Engineer: The target is a HEPN domain-containing protein from unclassified Smithella.

Target sequence: MEAHVEYWLTQSDNDLPVAESMLGNGHYTWCLFIGHLVLEKLFKAIYVREHQKIAPRIHDLVKLAKSTSLNLSDEQLVFLSEVSDFSMEGRYPDEKNQFARKCDKQFAMDYLRRIKEMRSWLRKQIEK

Starting binder sequence: LQIIENLRRAIEDGDFEAMEFYGNLLKDYVVENKLSREELEEILDIAKRVKAGVERYGRENDLSEDEAESVIMLLGPVEVLILYIQEKIAAQ

Predicted complex (target, then binder):
Amino acid sequence: MEAHVEYWLTQSDNDLPVAESMLGNGHYTWCLFIGHLVLEKLFKAIYVREHQKIAPRIHDLVKLAKSTSLNLSDEQLVFLSEVSDFSMEGRYPDEKNQFARKCDKQFAMDYLRRIKEMRSWLRKQIEK
Amino acid sequence: LQIIENLRRAIEDGDFEAMEFYGNLLKDYVVENKLSREELEEILDIAKRVKAGVERYGRENDLSEDEAESVIMLLGPVEVLILYIQEKIAAQ
């Protein structure tokens, strides 16, 4: 299972520069979609380490966080819920225009910064 | 590249788990290595074929709600990988 932990950690680490490239090139909805995957893969790494089982096929960050032993604040859970919604809302054809209008450069920059803060917090929990 | 062969086989078999796994390894390869323009163009062509294969599979099959979500979650990273590679080519 250690190879699976390293797999998810490597996947998460390599997604971050991709998300930053999307931001820098004006692909704001893609930036936040990949940012969601950065966190998803960190939670999956934690799950594999804790349970010694392959990660579940779950993409909702709140459900994943609750499958770990981590103690998240209500503010952290609200944030994870918002990020999970971005992944789904930006993908469906009927909803893309509403989210795309809200997801301008400043919106994407703000949420990517908060994703990085959450990533930093999660990595400190993994390293304990 | 063995990743490419495994991806092609996964598409032929309709194996979403394998497609996701090897697609992620291909992304890692692109991120972790300094690739020539020729190498990037070759991988770009393959990524476009992966996208087309997944889209075709989704069109030609009646997908359950879970399967449709799997297609969406697979297509996103592939579309982003295409954009990422195009940006790396343009920077050379």

Analyst: Every structure and binding outcome here is computed, and none is measured.

Engineer: The first trial changes the binder from V to I at position 31, I to M at 72, L to M at 75 and E to Q at 87. Would this variant be preferred over the starting design?

Analyst: No, the starting design is predicted to bind far better. Q87 adds a hydrogen bond to target S21, but M72 loses target Y92, and binder D28 and E32 stop packing against target N14. I31 still touches N14, and position 75 stays off the interface. No single substitution can be blamed.

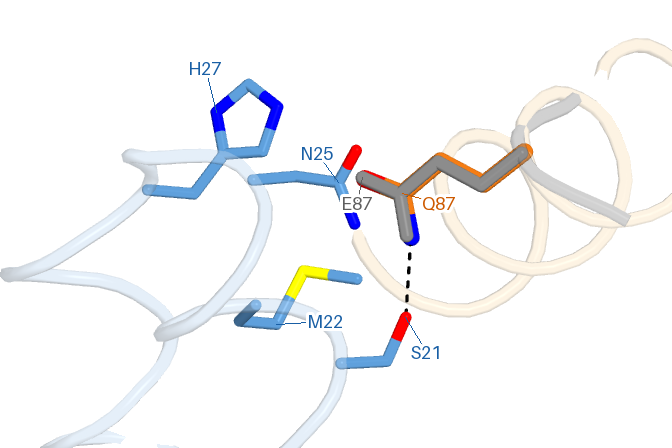
E to Q at position 87 near target S21 and N25, with the old side chain gray, the new one orange and target residues blue. Dashes in these pictures mark polar contacts in a single prediction; the discussion ignores those that don't recur across predictions.

Engineer: If we introduced N to H at position 24, E to Q at 32, E to W at 79 and L to E at 83, should we expect improvement?

Analyst: No, expect a steep decline, with no reliable placement on the target. The original residues touch target Q11, N14, W30 and the M22/H27 pair, respectively. Putting a charge against nonpolar M22 may be costly, but that substitution is not isolated.

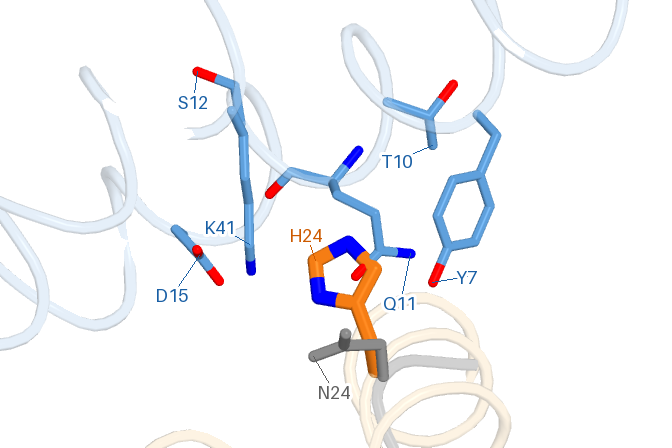
N to H at position 24, laid onto the earlier pose, near target Y7, Q11 and K41.

Engineer: Is binding enhanced by E to Y at position 17, E to Q at 20, F to R at 21 and D to I at 28?

Analyst: No, predicted binding is greatly diminished, and the binder's position becomes uncertain. This set removes the acids that pair with target R57, the ring that rests on target Y7, and the side chain that hydrogen-bonds to target Q11 and N14. Any of these could matter.

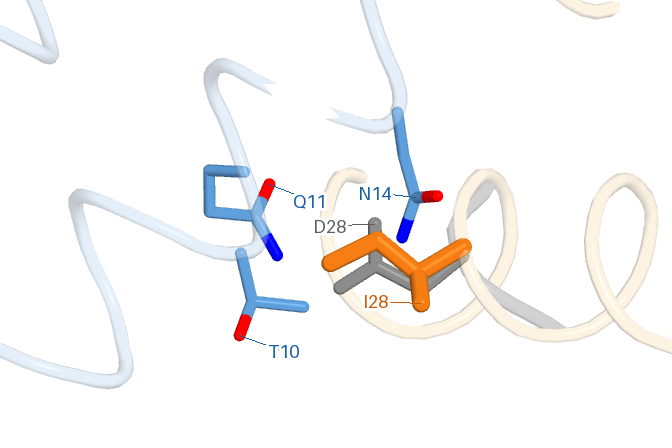
D to I at position 28, laid onto the earlier pose, near target Q11 and N14.

Engineer: Would E to P at position 32 be preferred over the running best?

Analyst: No, the running best is predicted to bind better. Binder E32 hydrogen-bonds to target N14, whereas proline only grazes it. Binder V31 gains contact with target P17, but K27 and D28 lose their packing on N14. Proline lacks a backbone NH, so it may also disturb the binder's second helix.

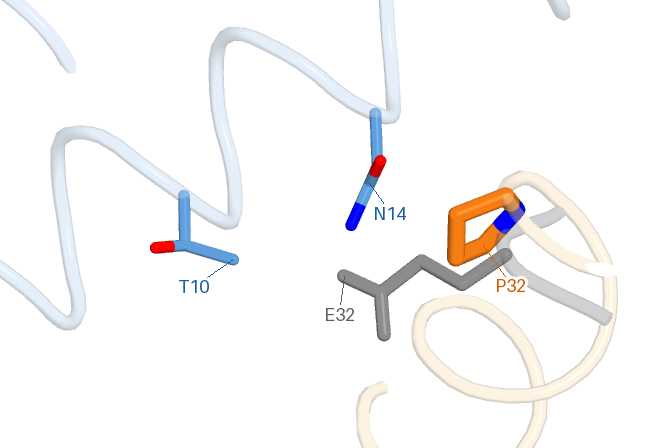
E to P at position 32, beside target T10 and N14.

Engineer: With Y to R at position 84, should we expect the binder to improve?

Analyst: No, expect a large decline. Binder Y84, on the fourth helix, lies against target V18 and S21, and with arginine no dependable complex emerges. A flexible, charged chain probably covers the valine poorly compared with an aromatic ring.

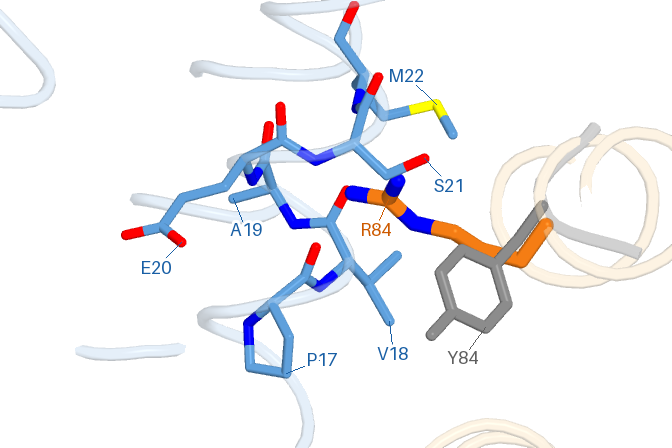
Y to R at position 84, laid onto the earlier pose, near target V18 and S21.

Engineer: Does E to R at position 79 enhance binding?

Analyst: No, predicted binding is essentially unaltered. Both side chains lean on target W30, suggesting that their carbon stems matter more than their charge. Binder I72 loses contact with target R91 at no evident cost.

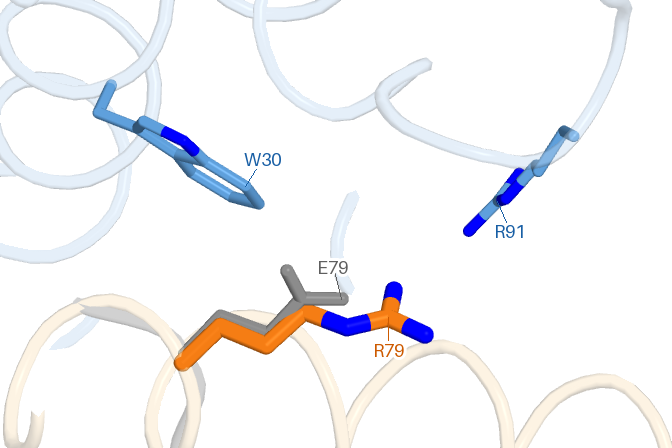
E to R at position 79, with target W30 and R91.

Engineer: Would K to Y at position 27, D to H at 28, V to T at 80 and L to E at 83 be favored?

Analyst: No, the running best is predicted to bind far better, and the variant has no convincing docked arrangement. Both contact helices change. Tyrosine cannot keep binder K27's salt bridge to target D15, while T80 and E83 bring polarity where valine and leucine meet target M22. Their separate effects are unknown.

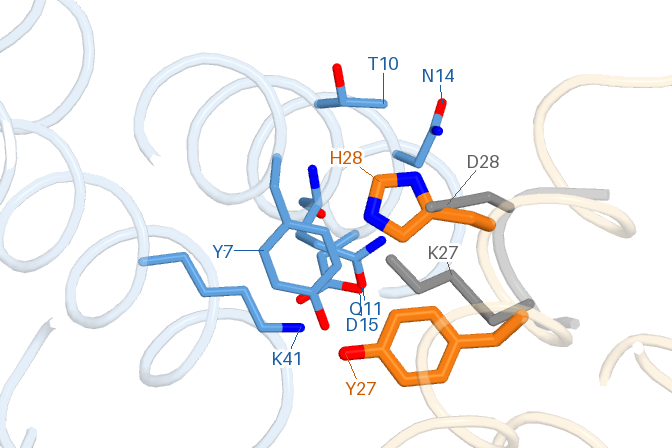
K to Y at position 27 and D to H at 28, laid onto the earlier pose, near target Q11, N14 and D15.

Engineer: Should we expect improvement from K to R at position 27?

Analyst: No, expect a decline. Arginine keeps the salt bridge to target D15 and remains near the like-charged target K41. However, it loses lysine's packing on target N14 and its hydrogen bonds to the side chain and backbone of target Q11. The compact lysine tip seems to fit where a broad guanidinium group does not.

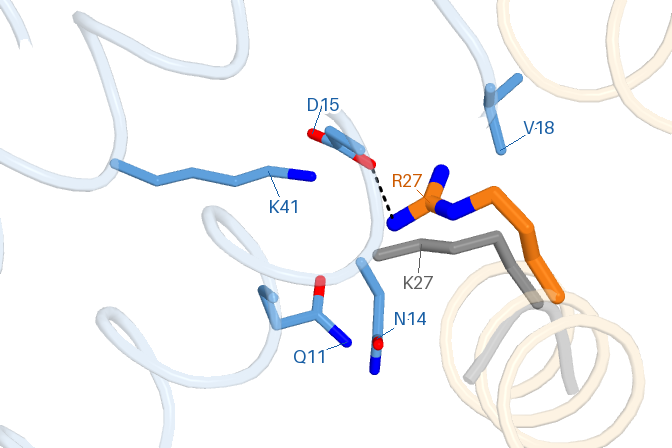
K to R at position 27, among target Q11, N14, D15 and K41.

Engineer: Is binding enhanced by D to S at position 28?

Analyst: Yes, predicted binding is enhanced, and this becomes the running best. Serine keeps the hydrogen bonds to target Q11 and N14. Nearby, binder N24 gains hydrogen bonds to target Y7 and K41, and binder L25 now touches Y7. The smaller, uncharged side chain may let this helix settle more snugly.

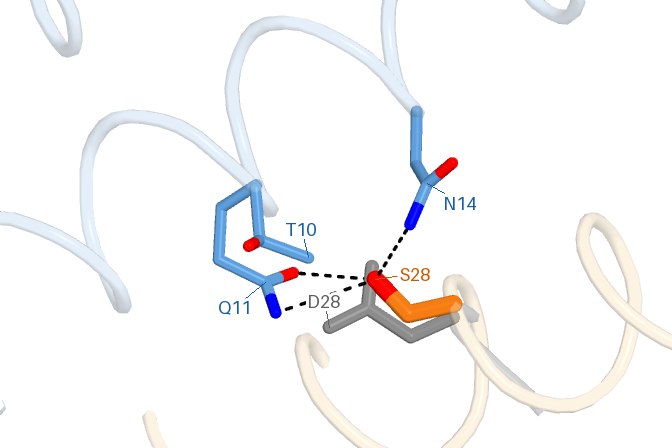
D to S at position 28, beside target Q11 and N14.

Engineer: Would S to N at position 28, I to E at 72, V to A at 80 and E to M at 87 be preferred?

Analyst: No, the running best is predicted to bind better. N28 retains serine's contacts, E72 forms a salt bridge with target R91, and M87 reaches target S21 and M22. Meanwhile, A80 falls short of M22, binder L25 leaves target Y7, and binder K27 leaves target V18. Thinner nonpolar packing may outweigh the gains, though the cause is not isolated.

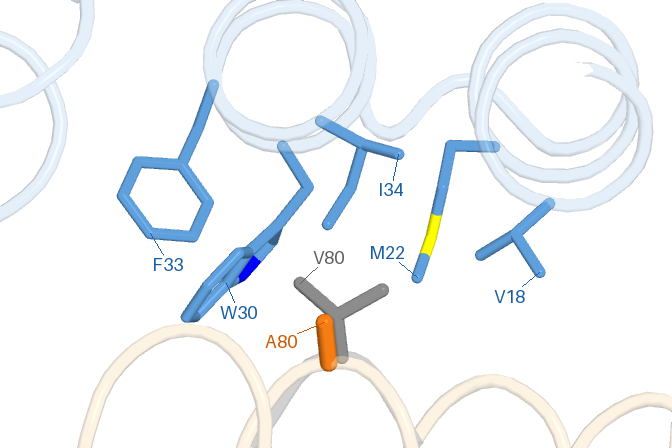
V to A at position 80, facing target M22, W30 and I34.

Engineer: If we introduced E to Q at position 32 alone, should the binder improve?

Analyst: No, expect a decline. Glutamine still rests against target N14 but loses the hydrogen bond, as proline does. The charged carboxylate is probably the better acceptor for that asparagine's amide.

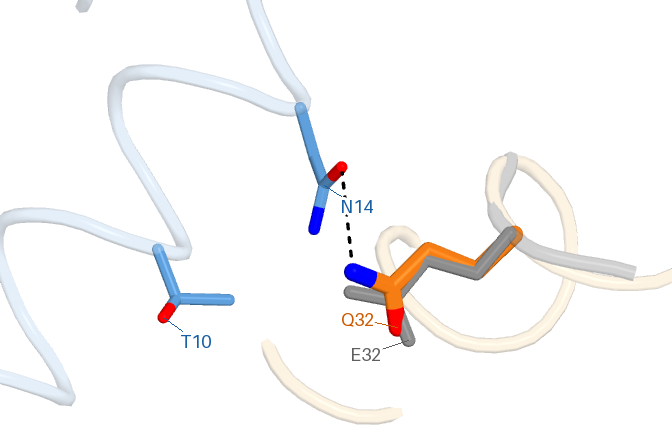
E to Q at position 32, beside target T10 and N14.

Engineer: Is binding enhanced by E to D at position 20, I to D at 46, S to D at 70 and I to E at 72?

Analyst: Yes, it is enhanced in the prediction, and the whole set joins S28 in the running best. The shorter D20 gives up its salt bridge to target R57, and D70 forms one from a position that previously had no steady contact. E72 drops isoleucine's packing on target R91 and Y92, and position 46 stays off the interface. Binder L25 also loses target Y7, and S28 packs less against target N14. The new pairing with R57 could help, but no substitution earns individual credit.

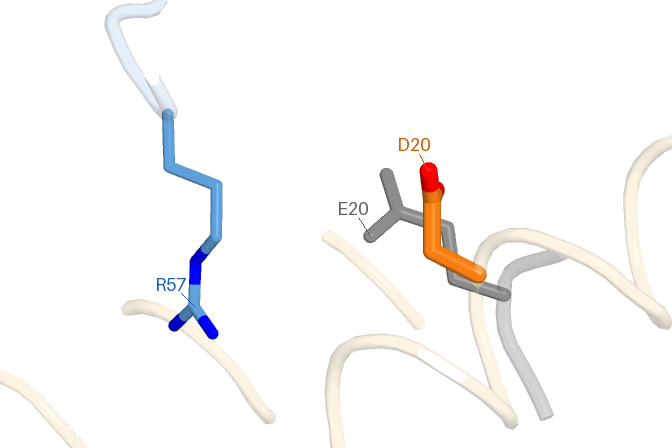
E to D at position 20, with target R57.

Engineer: Would E to F at position 79 be preferred?

Analyst: No, neither version is predicted to bind better, so E79 stays. Phenylalanine lies against target W30, as glutamate and arginine do. An aromatic partner for that tryptophan brings no apparent advantage.

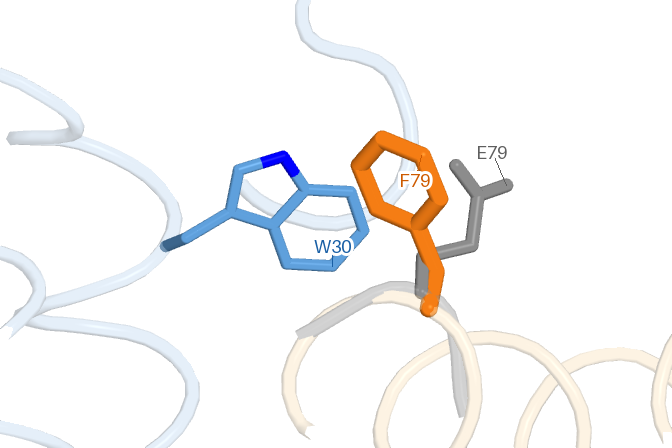
E to F at position 79, beside target W30.

Engineer: Should we expect E to R at position 69 to improve the binder?

Analyst: No, expect no meaningful change. Binder E69 only brushes target R91, and arginine rests against target M88 instead. That contact seems too peripheral to matter.

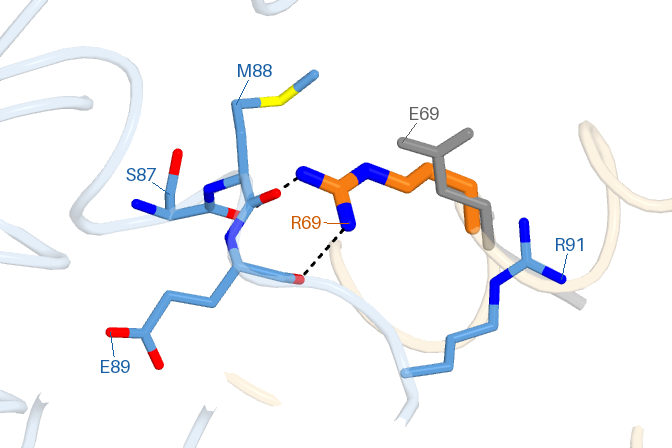
E to R at position 69, near target M88 and R91.

Engineer: Does N to F at position 24 enhance binding?

Analyst: No, predicted binding is diminished. The ring packs against target W8, Q11 and K41 but cannot make asparagine's hydrogen bonds to target Y7 and K41. Binder D20 gains a salt bridge to target R57 and S28 regains packing on target N14, apparently without compensating. This site seems to value polar bonding over bulk.

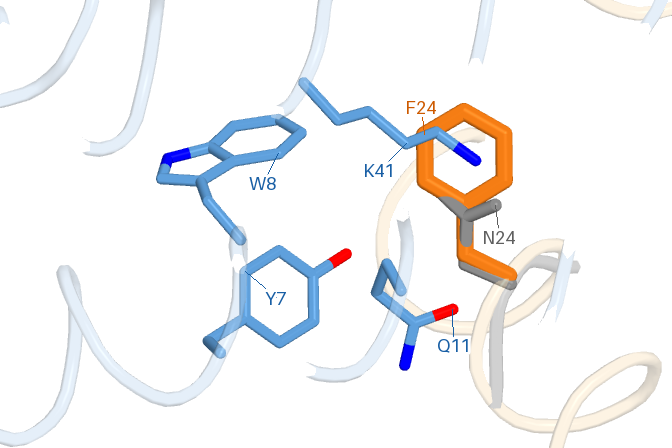
N to F at position 24, among target Y7, W8, Q11 and K41.

Engineer: Would E to K at position 69 be favored over the running best?

Analyst: No, the two are predicted to bind about equally. Lysine trades a marginal touch on target R91 for no lasting contact. As with arginine, reversing the charge here seems unimportant.

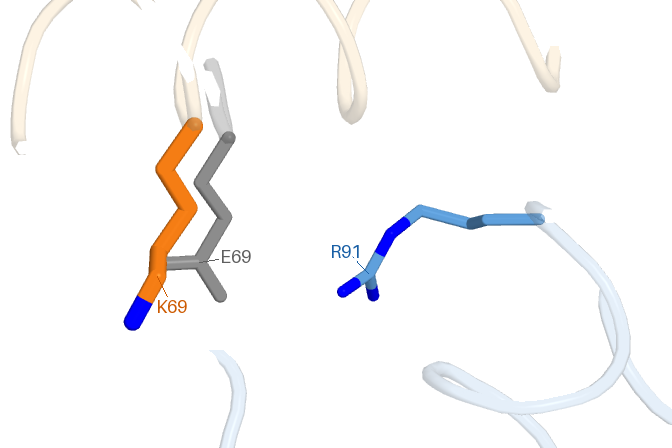
E to K at position 69, near target R91.

Engineer: If we introduced E to R at position 87, should we expect improvement?

Analyst: No, expect much the same binding, so E87 stays. Arginine keeps the packing on target N25 and adds a hydrogen bond to it. That bond may gain little because it competes with water.

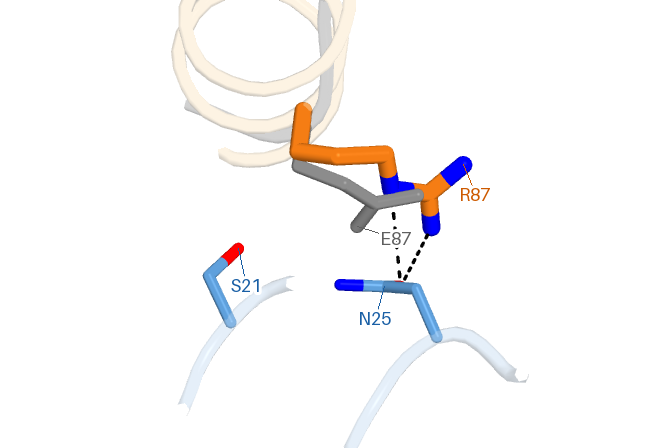
E to R at position 87, beside target S21 and N25.

Engineer: Which design is best overall?

Analyst: It carries E to D at position 20, D to S at 28, I to D at 46, S to D at 70 and I to E at 72. It is predicted to bind better than the start, with a confidently modelled interface.

Final binder sequence: LQIIENLRRAIEDGDFEAMDFYGNLLKSYVVENKLSREELEEILDDAKRVKAGVERYGRENDLSEDEAEDVEMLLGPVEVLILYIQEKIAAQ

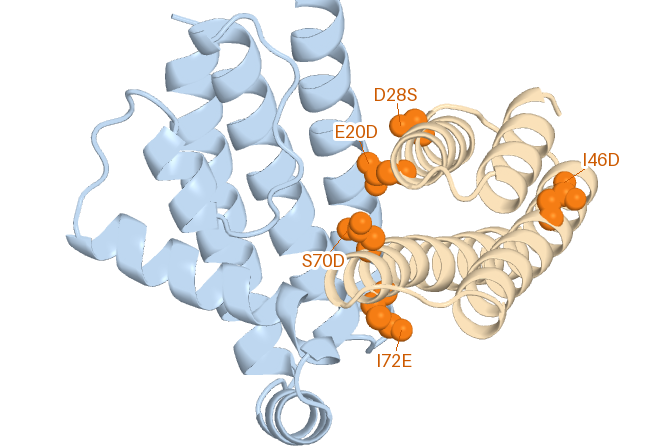
The final complex, with the target pale blue, the binder pale orange and side chains that differ from the start as orange spheres.

Engineer: What does this target want from a binder?

Analyst: The predictions favor a polar helix paired with a largely nonpolar one. On the binder's second helix, they favor N24 bonding to target Y7 and K41, K27 to Q11 and D15, a small serine at 28 to Q11 and N14, and E32 to N14. Binder F21 and V31 add packing.

On the fourth helix, the favored design lays M73, P77, V80 and L83 across the target patch around M22, W30, F33 and I34, with aromatic Y84 over V18. Binder D70 pairs with target R57. Apart from Y84, support for these residues comes only from contacts or grouped substitutions. Positions 69, 79 and 87 tolerate either charge.

The predictions argue against phenylalanine at 24, arginine at 27 or 84, and proline or glutamine at 32. More tentatively, they disfavor shrinking V80 or putting polar side chains at 80 and 83.